# Tuning a minibinder against a nucleotidyltransferase domain

Target, a nucleotidyltransferase domain-containing protein from Hyphomicrobiales: MQKHELIERLRQLRPDLAAEGVEHLYLYGSRARQDNRADSDVDLLVDFAPTLQPSILNLIGVEHIVGDDIGLVAHARPRDGLRDDFSARIAAEIIEVF

Starting binder, 93 residues long: SEEEEEEEEEIEEIIKALGGRVGKIAIWVIRKLYRHVKRLPEEYDSEEAERMKKQMDKILEKVGKLIKEAKKNGKPKKLTKKEFLKIIKKLLQ

Co-folded model of the target and the binder:
């Protein structure tokens, strides 16, 4: 799947992802850099709505919604709380999907 | 990696002890939880990593209780992953 198509499909999932509390979604990793393999995972960062206290279950819900629709393994992580060195390493490749 | 394979084997042993179709959905949840916790030291500060690990422990406790009750009471056969996650979320509230 091409990067542009992946981003478009992720945007189409916004209503379902909002039901899991996702306010903003970001793509990073090999698919954002376009050095991915055909079967590479989809690496996502999420911002949850401020009024929610999200848990790992919300992240698993996001991964299920994306994986079920797109047919690729998705990994979702909260953007809040990232280590400074990790955040700096991915800063140039992060793409705001919505 | 060999470490990931060893961890999967430990999870498989827990699941074999639990048995049944609820066990398959629980396997999926347990694997997801384990993957999240394993990555924490590399990606998150220690305070956030500790918070997420405590969340995992609580979720695992509820999953274990659901499996034991399902084994005892004969739970419905058509439980989806989405429905299972919703049940766990309610139990944590």
């Amino acid at each position: 799947m091409q990067k542009h198509e992946l981003i478009e499909r992720l945007r189409q999932l916004r209503p379902d992802l909002a039901a899991e509390g996702v306010e903003h979604l970001y793509l990073y990793g090999s698919r954002a850099r376009q050095d991915n393999r055909a079967d590479s995972d989809v690496d996502l960062l999420v911002d949850f709505a401020p009024t929610l206290q999200p848990s790992i279950l919300n992240l698993i819900g996001v991964e299920h919604i994306v994986g079920d629709d797109i047919g690729l393994v998705a990994h979702a992580r909260p953007r809040d709380g990232l280590r400074d060195d990790f955040s700096a390493r991915i800063a140039a490749e992060i793409i705001e999907v919505f | 990696s060999e470490e990931e394979e060893e961890e999967e084997e430990e999870i498989e042993e827990i699941i074999k002890a639990l048995g049944g179709r609820v066990g398959k959905i629980a396997i999926w949840v347990i694997r997801k939880l384990y993957r999240h916790v394993k990555r924490l030291p590399e990606e998150y500060d220690s305070e956030e990593a500790e918070r997420m690990k405590k969340q995992m422990d609580k979720i695992l406790e509820k999953v274990g209780k659901l499996i034991k009750e399902a084994k005892k009471n004969g739970k419905p056969k058509k439980l989806t992953k989405k429905e299972f996650l919703k049940i766990i979320k309610k139990l944590l509230q």

The site has two neighbouring parts. A target helix presents hydrophobic Ile56, Leu57, Leu59 and Ile60, followed by Glu63 and His64. Beside it, a strand carrying Arg77 and Pro78 runs into a loop from Asp80 to Arg83. The binder meets this surface with its second, third and fourth helices and the loop after helix 2. All structures and binding outcomes here come from a predictive model, and none is measured.

1. The first mutant combines p.Leu33Ala and p.Arg39Phe in helix 2. Leu33 rests on the target's Ile56 and Ile60, while Arg39 lies against its like-charged Arg77. How does the pair look for binding? Poor: predicted binding deteriorates. Ala33 hardly reaches either isoleucine and Phe39 finds no lasting partner. Lost hydrophobic contact is a likely cause, though this mutant cannot separate the two changes.

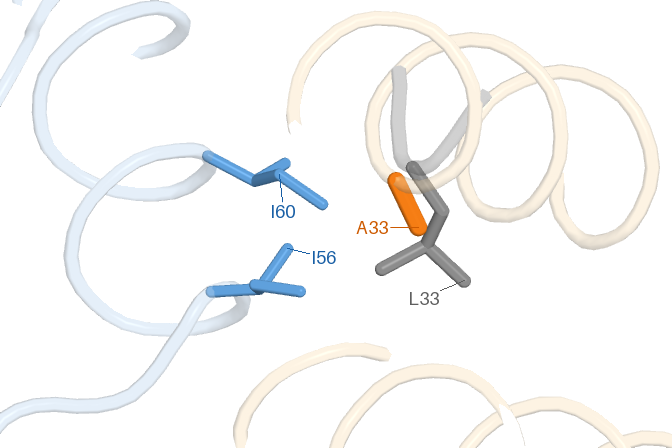
The p.Leu33Ala site with target Ile56 and Ile60, showing the old side chain in gray, the new one in orange and target residues in blue. The close-ups each come from a single predicted structure, whose polar contacts are dashed; the description keeps to bonds found in a majority of the models.

2. Now p.Leu33Ala comes alone, shortening the same leucine over target Ile56 and Ile60. Would it be expected to raise or lower binding relative to the starting design? Lower it, most likely. Binder Ile59 picks up a contact with target Ile56, but alanine's methyl group seems too small to replace leucine. This mutation is enough to do harm by itself.

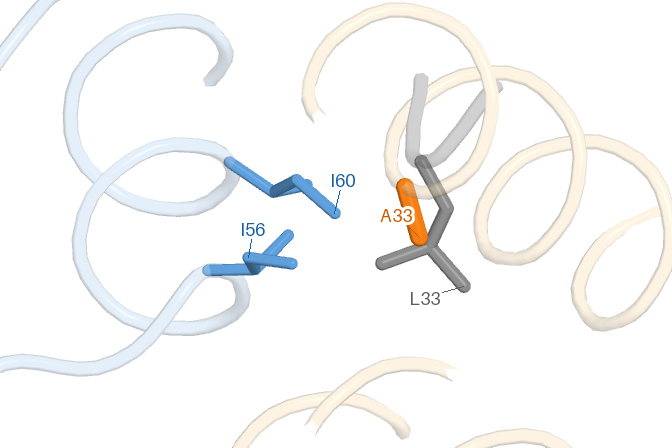
The p.Leu33Ala site beside target Ile56 and Ile60.

3. Next, p.Arg39Glu reverses the charge facing target Arg77, and p.Asp45Trp enlarges a loop residue whose backbone hydrogen-bonds to that of target Gly81. What happens to affinity? It is predicted to fall sharply. The model cannot place the binder reliably, so there are no new contacts to interpret. A bulky tryptophan might disturb the loop, but either mutation could be responsible.

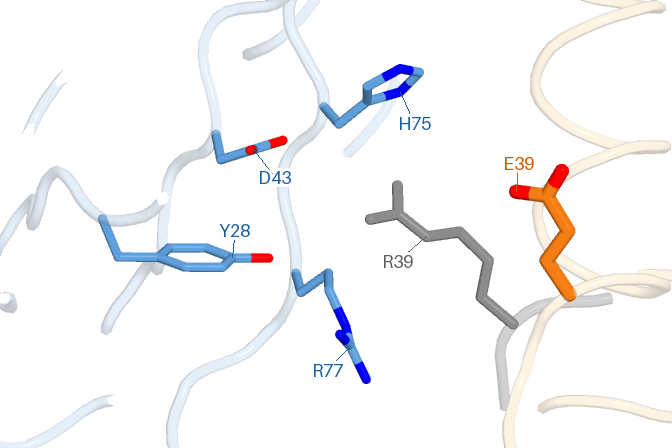
The p.Arg39Glu site with target Tyr28, Asp43, His75 and Arg77.

4. This mutant pairs p.Glu2Lys, away from the interface, with p.Glu48Met, at a helix 3 position touching target Gly81. Is it a stronger or weaker binder than the starting design? Stronger, by prediction. Met48 lies against both Asp80 and Gly81 of the target, while Lys2 makes no regular contact. Replacing an acid near Asp80 with a flexible, neutral chain plausibly helps, although neither mutation is tested alone. Both are carried forward.

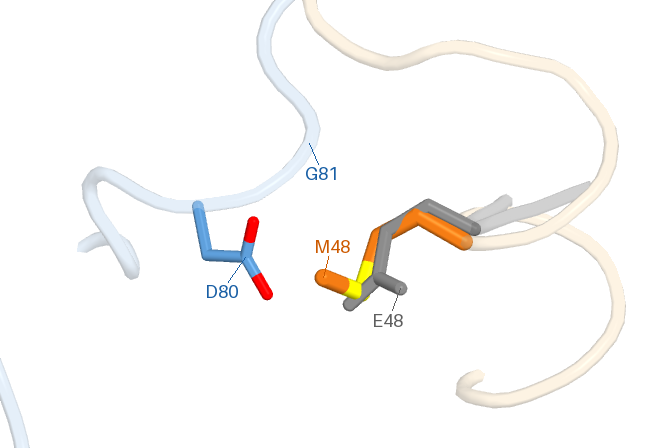
The p.Glu48Met site with target Asp80 and Gly81.

5. The mutation p.Lys32Arg changes a residue that leans on target Ile60 and forms a salt bridge with Glu63. Is it harmful or helpful? Harmful, the model suggests. Arg32 keeps both interactions and adds a hydrogen bond to the backbone of target Ala74, while binder Tyr44 and Met48 lose some contacts across the site. The broader arginine tip may nudge the binder out of position, but the contacts offer no firm explanation.

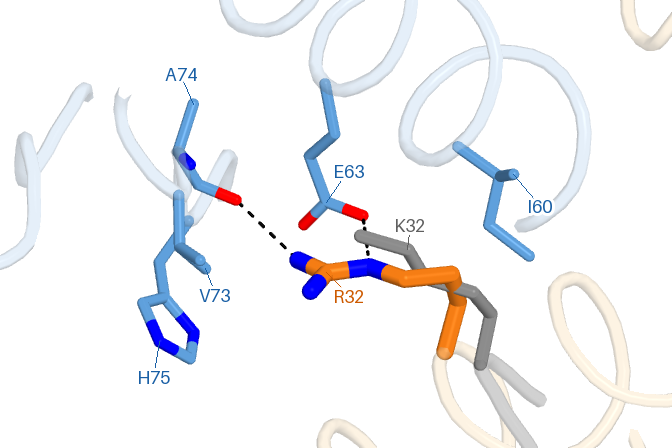
The p.Lys32Arg site with target Ile60, Glu63 and Ala74.

6. In helix 4, p.Leu85Met replaces a leucine sitting on target Ile60. Does this improve or worsen binding? It worsens predicted binding considerably. Met85 still touches Ile60, though binder Arg35 and Tyr44 lose hydrogen bonds elsewhere. Those distant changes hardly explain so large a drop. Perhaps branched leucine fits here more snugly than a straight, flexible methionine.

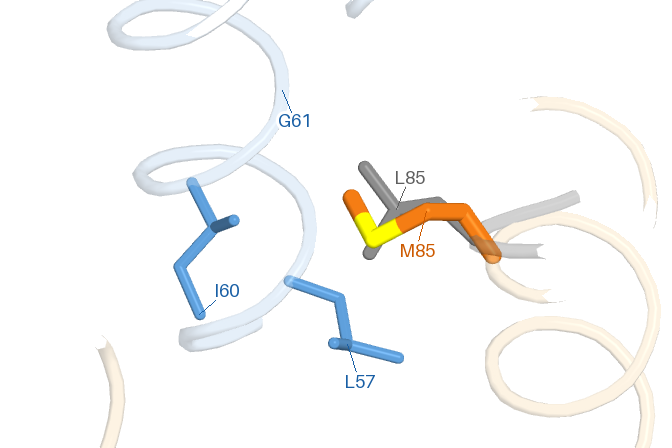
The p.Leu85Met site with target Leu57, Ile60 and Gly61.

7. Here p.Trp28Asp removes a ring covering target Ile60 and His64, and p.Lys78Gly alters a loop residue with no regular target contact. How do they look for binding? Poor, with computed binding going down. Asp28 hydrogen-bonds to His64 but leaves Ile60, and binder Lys32 loses its salt bridge to target Glu63. A small acid is probably a poor substitute for a broad hydrophobic surface, though glycine could also loosen the binder's loop.

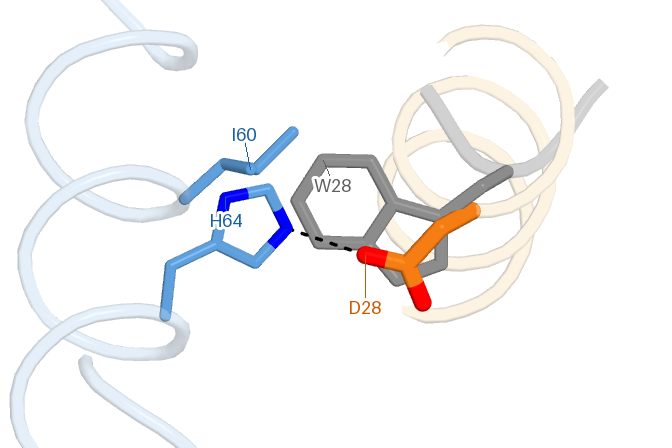
The p.Trp28Asp site with target Ile60 and His64.

8. The loop mutation p.Tyr44Met replaces a tyrosine that nestles against target Pro78, Gly81 and Leu82 and hydrogen-bonds to the Pro78 backbone. Would it be expected to raise or lower binding relative to the best design so far? Neither, most likely. Met44 gives up the hydrogen bond but touches all three residues plus Arg77, suggesting that filling this space matters more than the hydroxyl does. Tyr44 stays for now.

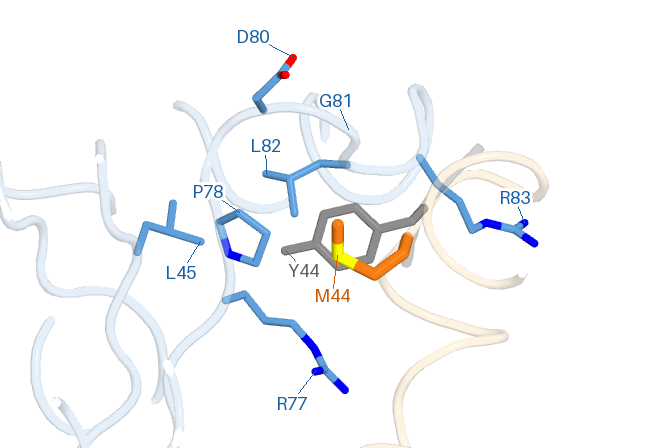
The p.Tyr44Met site with target Arg77, Pro78, Gly81 and Leu82.

9. Near the binder's C terminus, p.Leu92Tyr enlarges a residue that only grazes target Leu57. What happens to affinity? Predicted affinity rises. Tyr92 settles against both Ser55 and Leu57 of the target, so the longer aromatic side chain probably bridges a gap that leucine leaves open. This single mutation joins the best design so far.

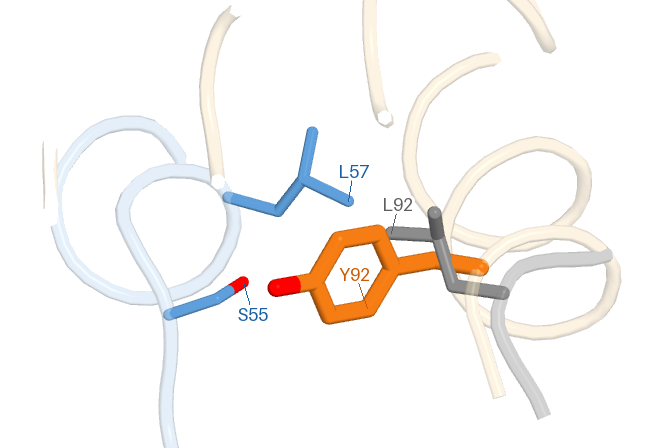
The p.Leu92Tyr site with target Ser55 and Leu57.

10. With p.His36Phe, the binder exchanges a histidine that contacts target Ile56 and Leu59 and hydrogen-bonds to Glu63. Is the mutant stronger or weaker than the best design so far? Neither: it is modelled as about on par. Phe36 keeps the hydrophobic contacts and reaches target Arg77 and Pro78, which may offset the missing hydrogen bond. His36 is retained.

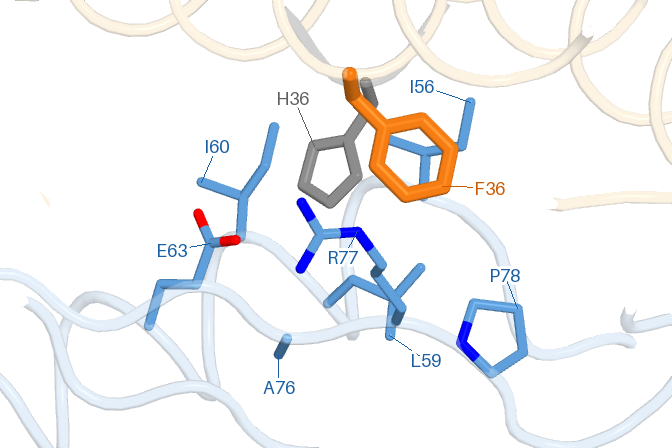
The p.His36Phe site with target Ile56, Leu59, Glu63, Arg77 and Pro78.

11. Now p.Tyr44Met returns, at the position facing target Pro78, Gly81 and Leu82, together with p.Ile88Leu, which sits on target Leu57. Is the combination harmful or helpful? Helpful, according to the prediction. Both new side chains keep those partners, and binder Lys32 gains a hydrogen bond to the backbone of target Ala74. Since Met44 alone was neutral in an earlier background, a better fit from Leu88 is plausible, though not isolated. Both mutations are kept.

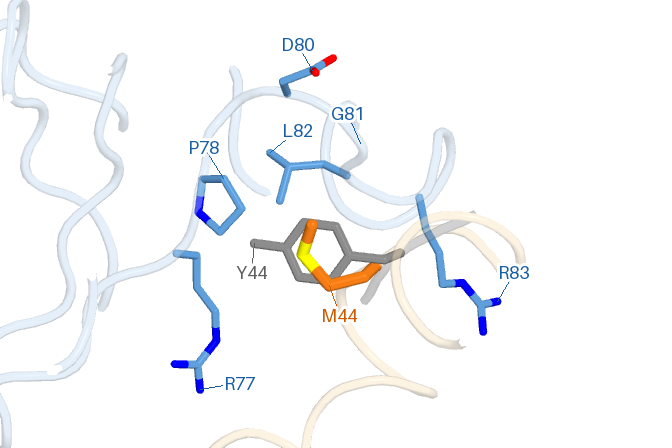
The p.Tyr44Met site with target Pro78, Gly81 and Leu82.

12. This mutant carries p.Arg39Asn, near target Arg77, and p.Asp45Ser, at the residue that touches target Gly81 and pairs with its backbone. Does it improve or worsen binding? Neither; the prediction looks neutral. Asn39 scarcely meets Arg77, while Ser45 preserves the backbone pairing and adds another hydrogen bond to Gly81. Neither original charge seems essential, and the best design so far stands.

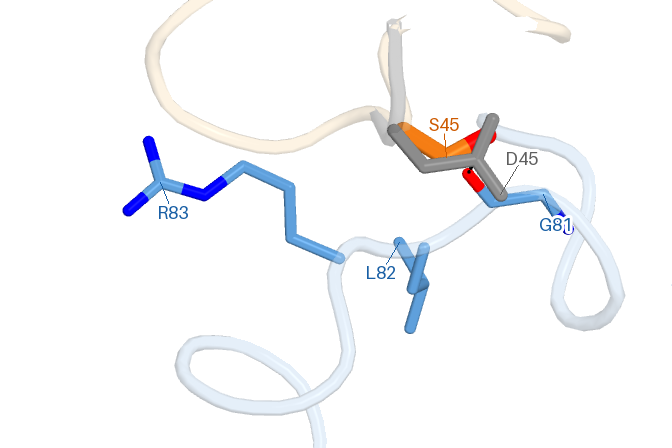
The p.Asp45Ser site with target Gly81, Leu82 and Arg83.

13. Next come p.Leu33Ile, over target Ile56 and Ile60, and p.Pro41Gln, where the binder's backbone hydrogen-bonds to target Arg83. How do these look for binding? Very poor: predicted binding deteriorates badly. Ile33 makes only glancing contact, much as alanine did, and Gln41 loses hold of Arg83. Leucine's exact shape and proline's rigid backbone may both matter, but their shares are unknown.

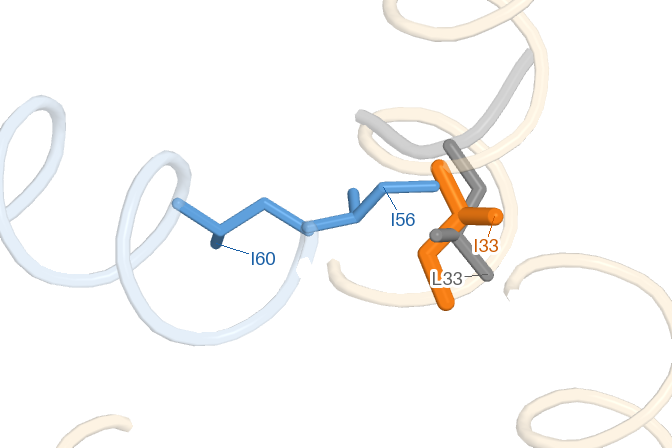
The p.Leu33Ile site with target Ile56 and Ile60.

14. The mutation p.Asp45Thr revisits the backbone partner of target Gly81, alongside p.Ser46Glu at a position with no lasting target contact. Would they be expected to raise or lower binding? Neither; it would likely stay level. Thr45 keeps the backbone pairing and adds a hydrogen bond to Gly81, while Glu46 remains unengaged. Main-chain atoms seem to do the useful work at position 45. Neither change is adopted.

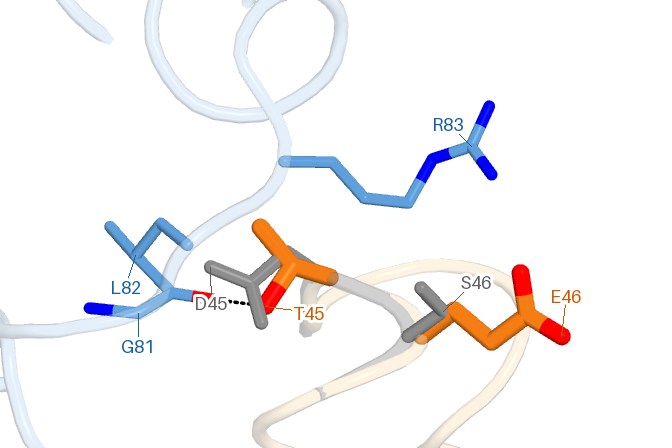
The p.Asp45Thr and p.Ser46Glu sites with target Gly81, Leu82 and Arg83.

15. Here p.Met48Phe changes the side chain on target Gly81, and p.Lys81Ala trims the binder lysine lying against target His64. What happens to affinity? It falls in the prediction. Phe48 reaches target Pro78, Asp80 and Gly81, and Ala81 still touches His64, but binder Gln55 loses its snug contact with target Ile56. The rigid ring may fit awkwardly, or the long lysine may be missed.

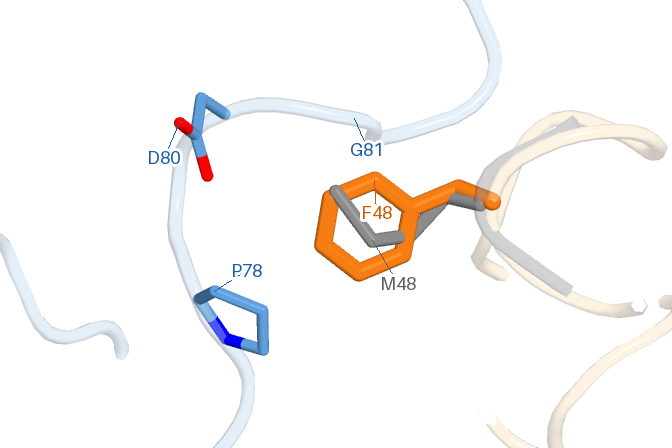
The p.Met48Phe site with target Pro78, Asp80 and Gly81.

16. This mutant joins p.Val37Tyr, at a position without regular target contact, to p.Gln55Leu. Binder Gln55 touches target Ser55 and Ile56 and hydrogen-bonds to the Ile56 backbone. Is the result a stronger or weaker binder? Much weaker, as modelled. Leu55 keeps its neighbours but cannot make that bond, and binder Leu33 and Met52 both slip off Ile56. Losing a polar anchor could explain this, as could crowding within the binder by Tyr37, which stays clear of the target.

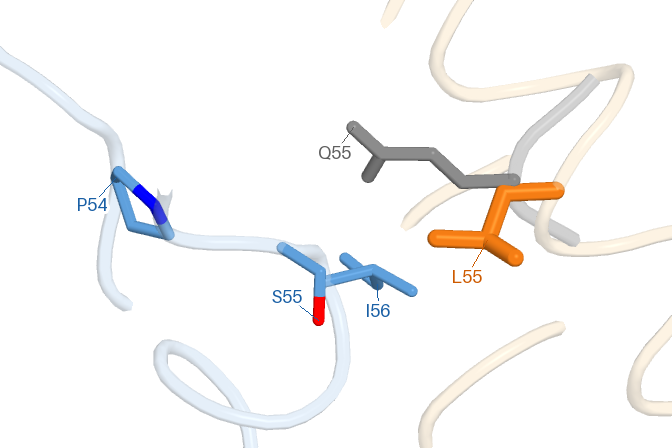
The p.Gln55Leu site with target Pro54, Ser55 and Ile56.

17. Now p.Trp28Asp, at the ring over target Ile60 and His64, is paired with p.Pro41Ile, at the backbone contact with target Arg83. Is this harmful or helpful? Very harmful, the prediction indicates. Neither new residue holds on to the target, and binder Leu33 and His36 lose target Ile60 and Ile56, respectively. Disturbing two distant parts of helix 2 probably shifts its whole placement.

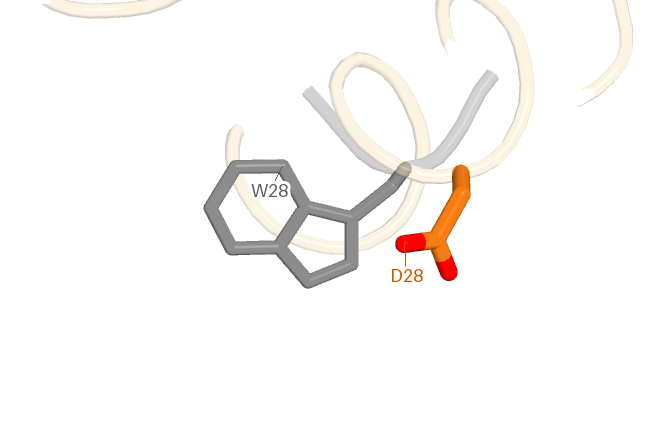
The p.Trp28Asp site with the old binder laid onto the new pose and no target residue near enough to draw.

18. On its own, p.Asp45Thr again changes the residue paired with target Gly81. Does it improve or worsen binding? Neither; computed binding is about the same. Thr45 retains the backbone-to-backbone hydrogen bond, supporting the idea that various small polar side chains serve equally well here. Asp45 remains.

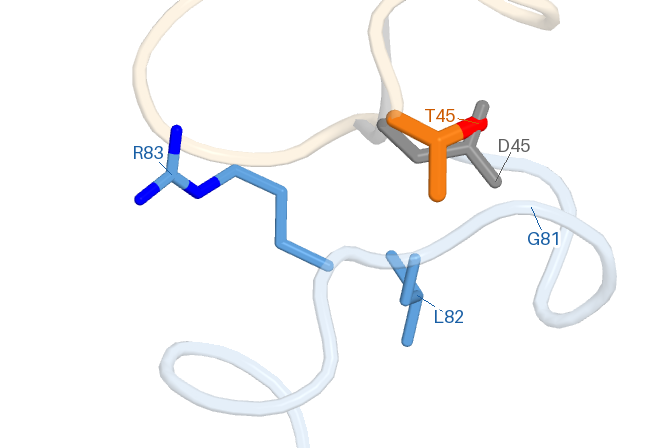
The p.Asp45Thr site with target Gly81, Leu82 and Arg83.

19. In helix 4, p.Lys81Asn shortens the residue against target His64, and p.Leu88Ile restores isoleucine over target Leu57. How does the pair look for binding? Very poor, with a large predicted loss. Both residues keep their partners and binder His36 merely loses some contact with target Glu63, so the contacts explain little. The result fits a preference for Leu88, Lys81 or both.

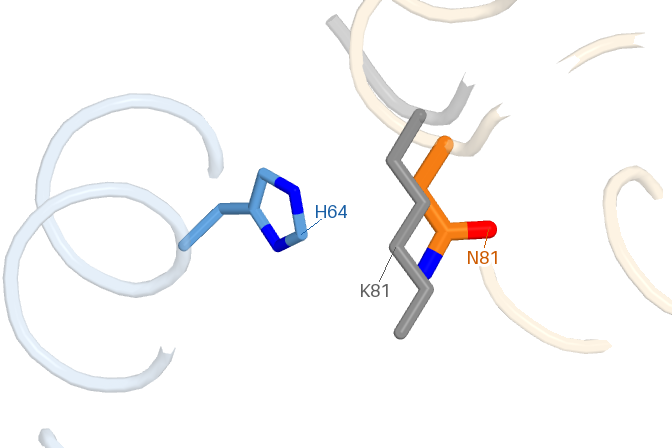
The p.Lys81Asn site with target His64.

The best design overall is mutant 11, which carries p.Glu2Lys, p.Tyr44Met, p.Glu48Met, p.Ile88Leu and p.Leu92Tyr. It is predicted to bind far better than the starting design, and its interface is modelled with confidence.

Final sequence: SKEEEEEEEEIEEIIKALGGRVGKIAIWVIRKLYRHVKRLPEEMDSEMAERMKKQMDKILEKVGKLIKEAKKNGKPKKLTKKEFLKILKKLYQ

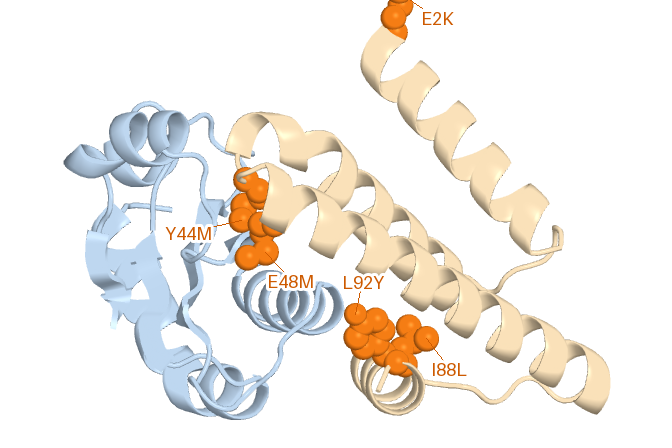
The whole final complex, with the target in pale blue, the binder in pale orange and side chains that differ from the start as orange spheres.

What does this target want? The predictions favor well-fitted hydrophobic cover for its Ile56, Leu57 and Ile60. On the binder, that means leucines at 33 and 85, a large aromatic at 92, and probably tryptophan at 28 and leucine at 88. Polar contacts frame this patch: binder Lys32 pairs with target Glu63, and binder Gln55 bonds to the backbone of target Ile56. Position 36 accepts histidine or phenylalanine.

Along the target's strand and loop, the predictions favor methionine or tyrosine at binder position 44, a small polar residue at 45 and probably methionine at 48. Binder Glu43, never varied, forms a salt bridge with target Arg77, while binder positions 41, 43 and 45 make backbone hydrogen bonds to target Arg83 and Gly81.

The clearest changes to avoid are alanine at 33, arginine at 32 and methionine at 85, each predicted to hurt on its own. Replacing Trp28, Pro41, Gln55 or Lys81, or putting tryptophan at 45, also looks risky, though those changes appear only in pairs. In these models, neither a conservative substitution nor an extra contact guarantees a good fit.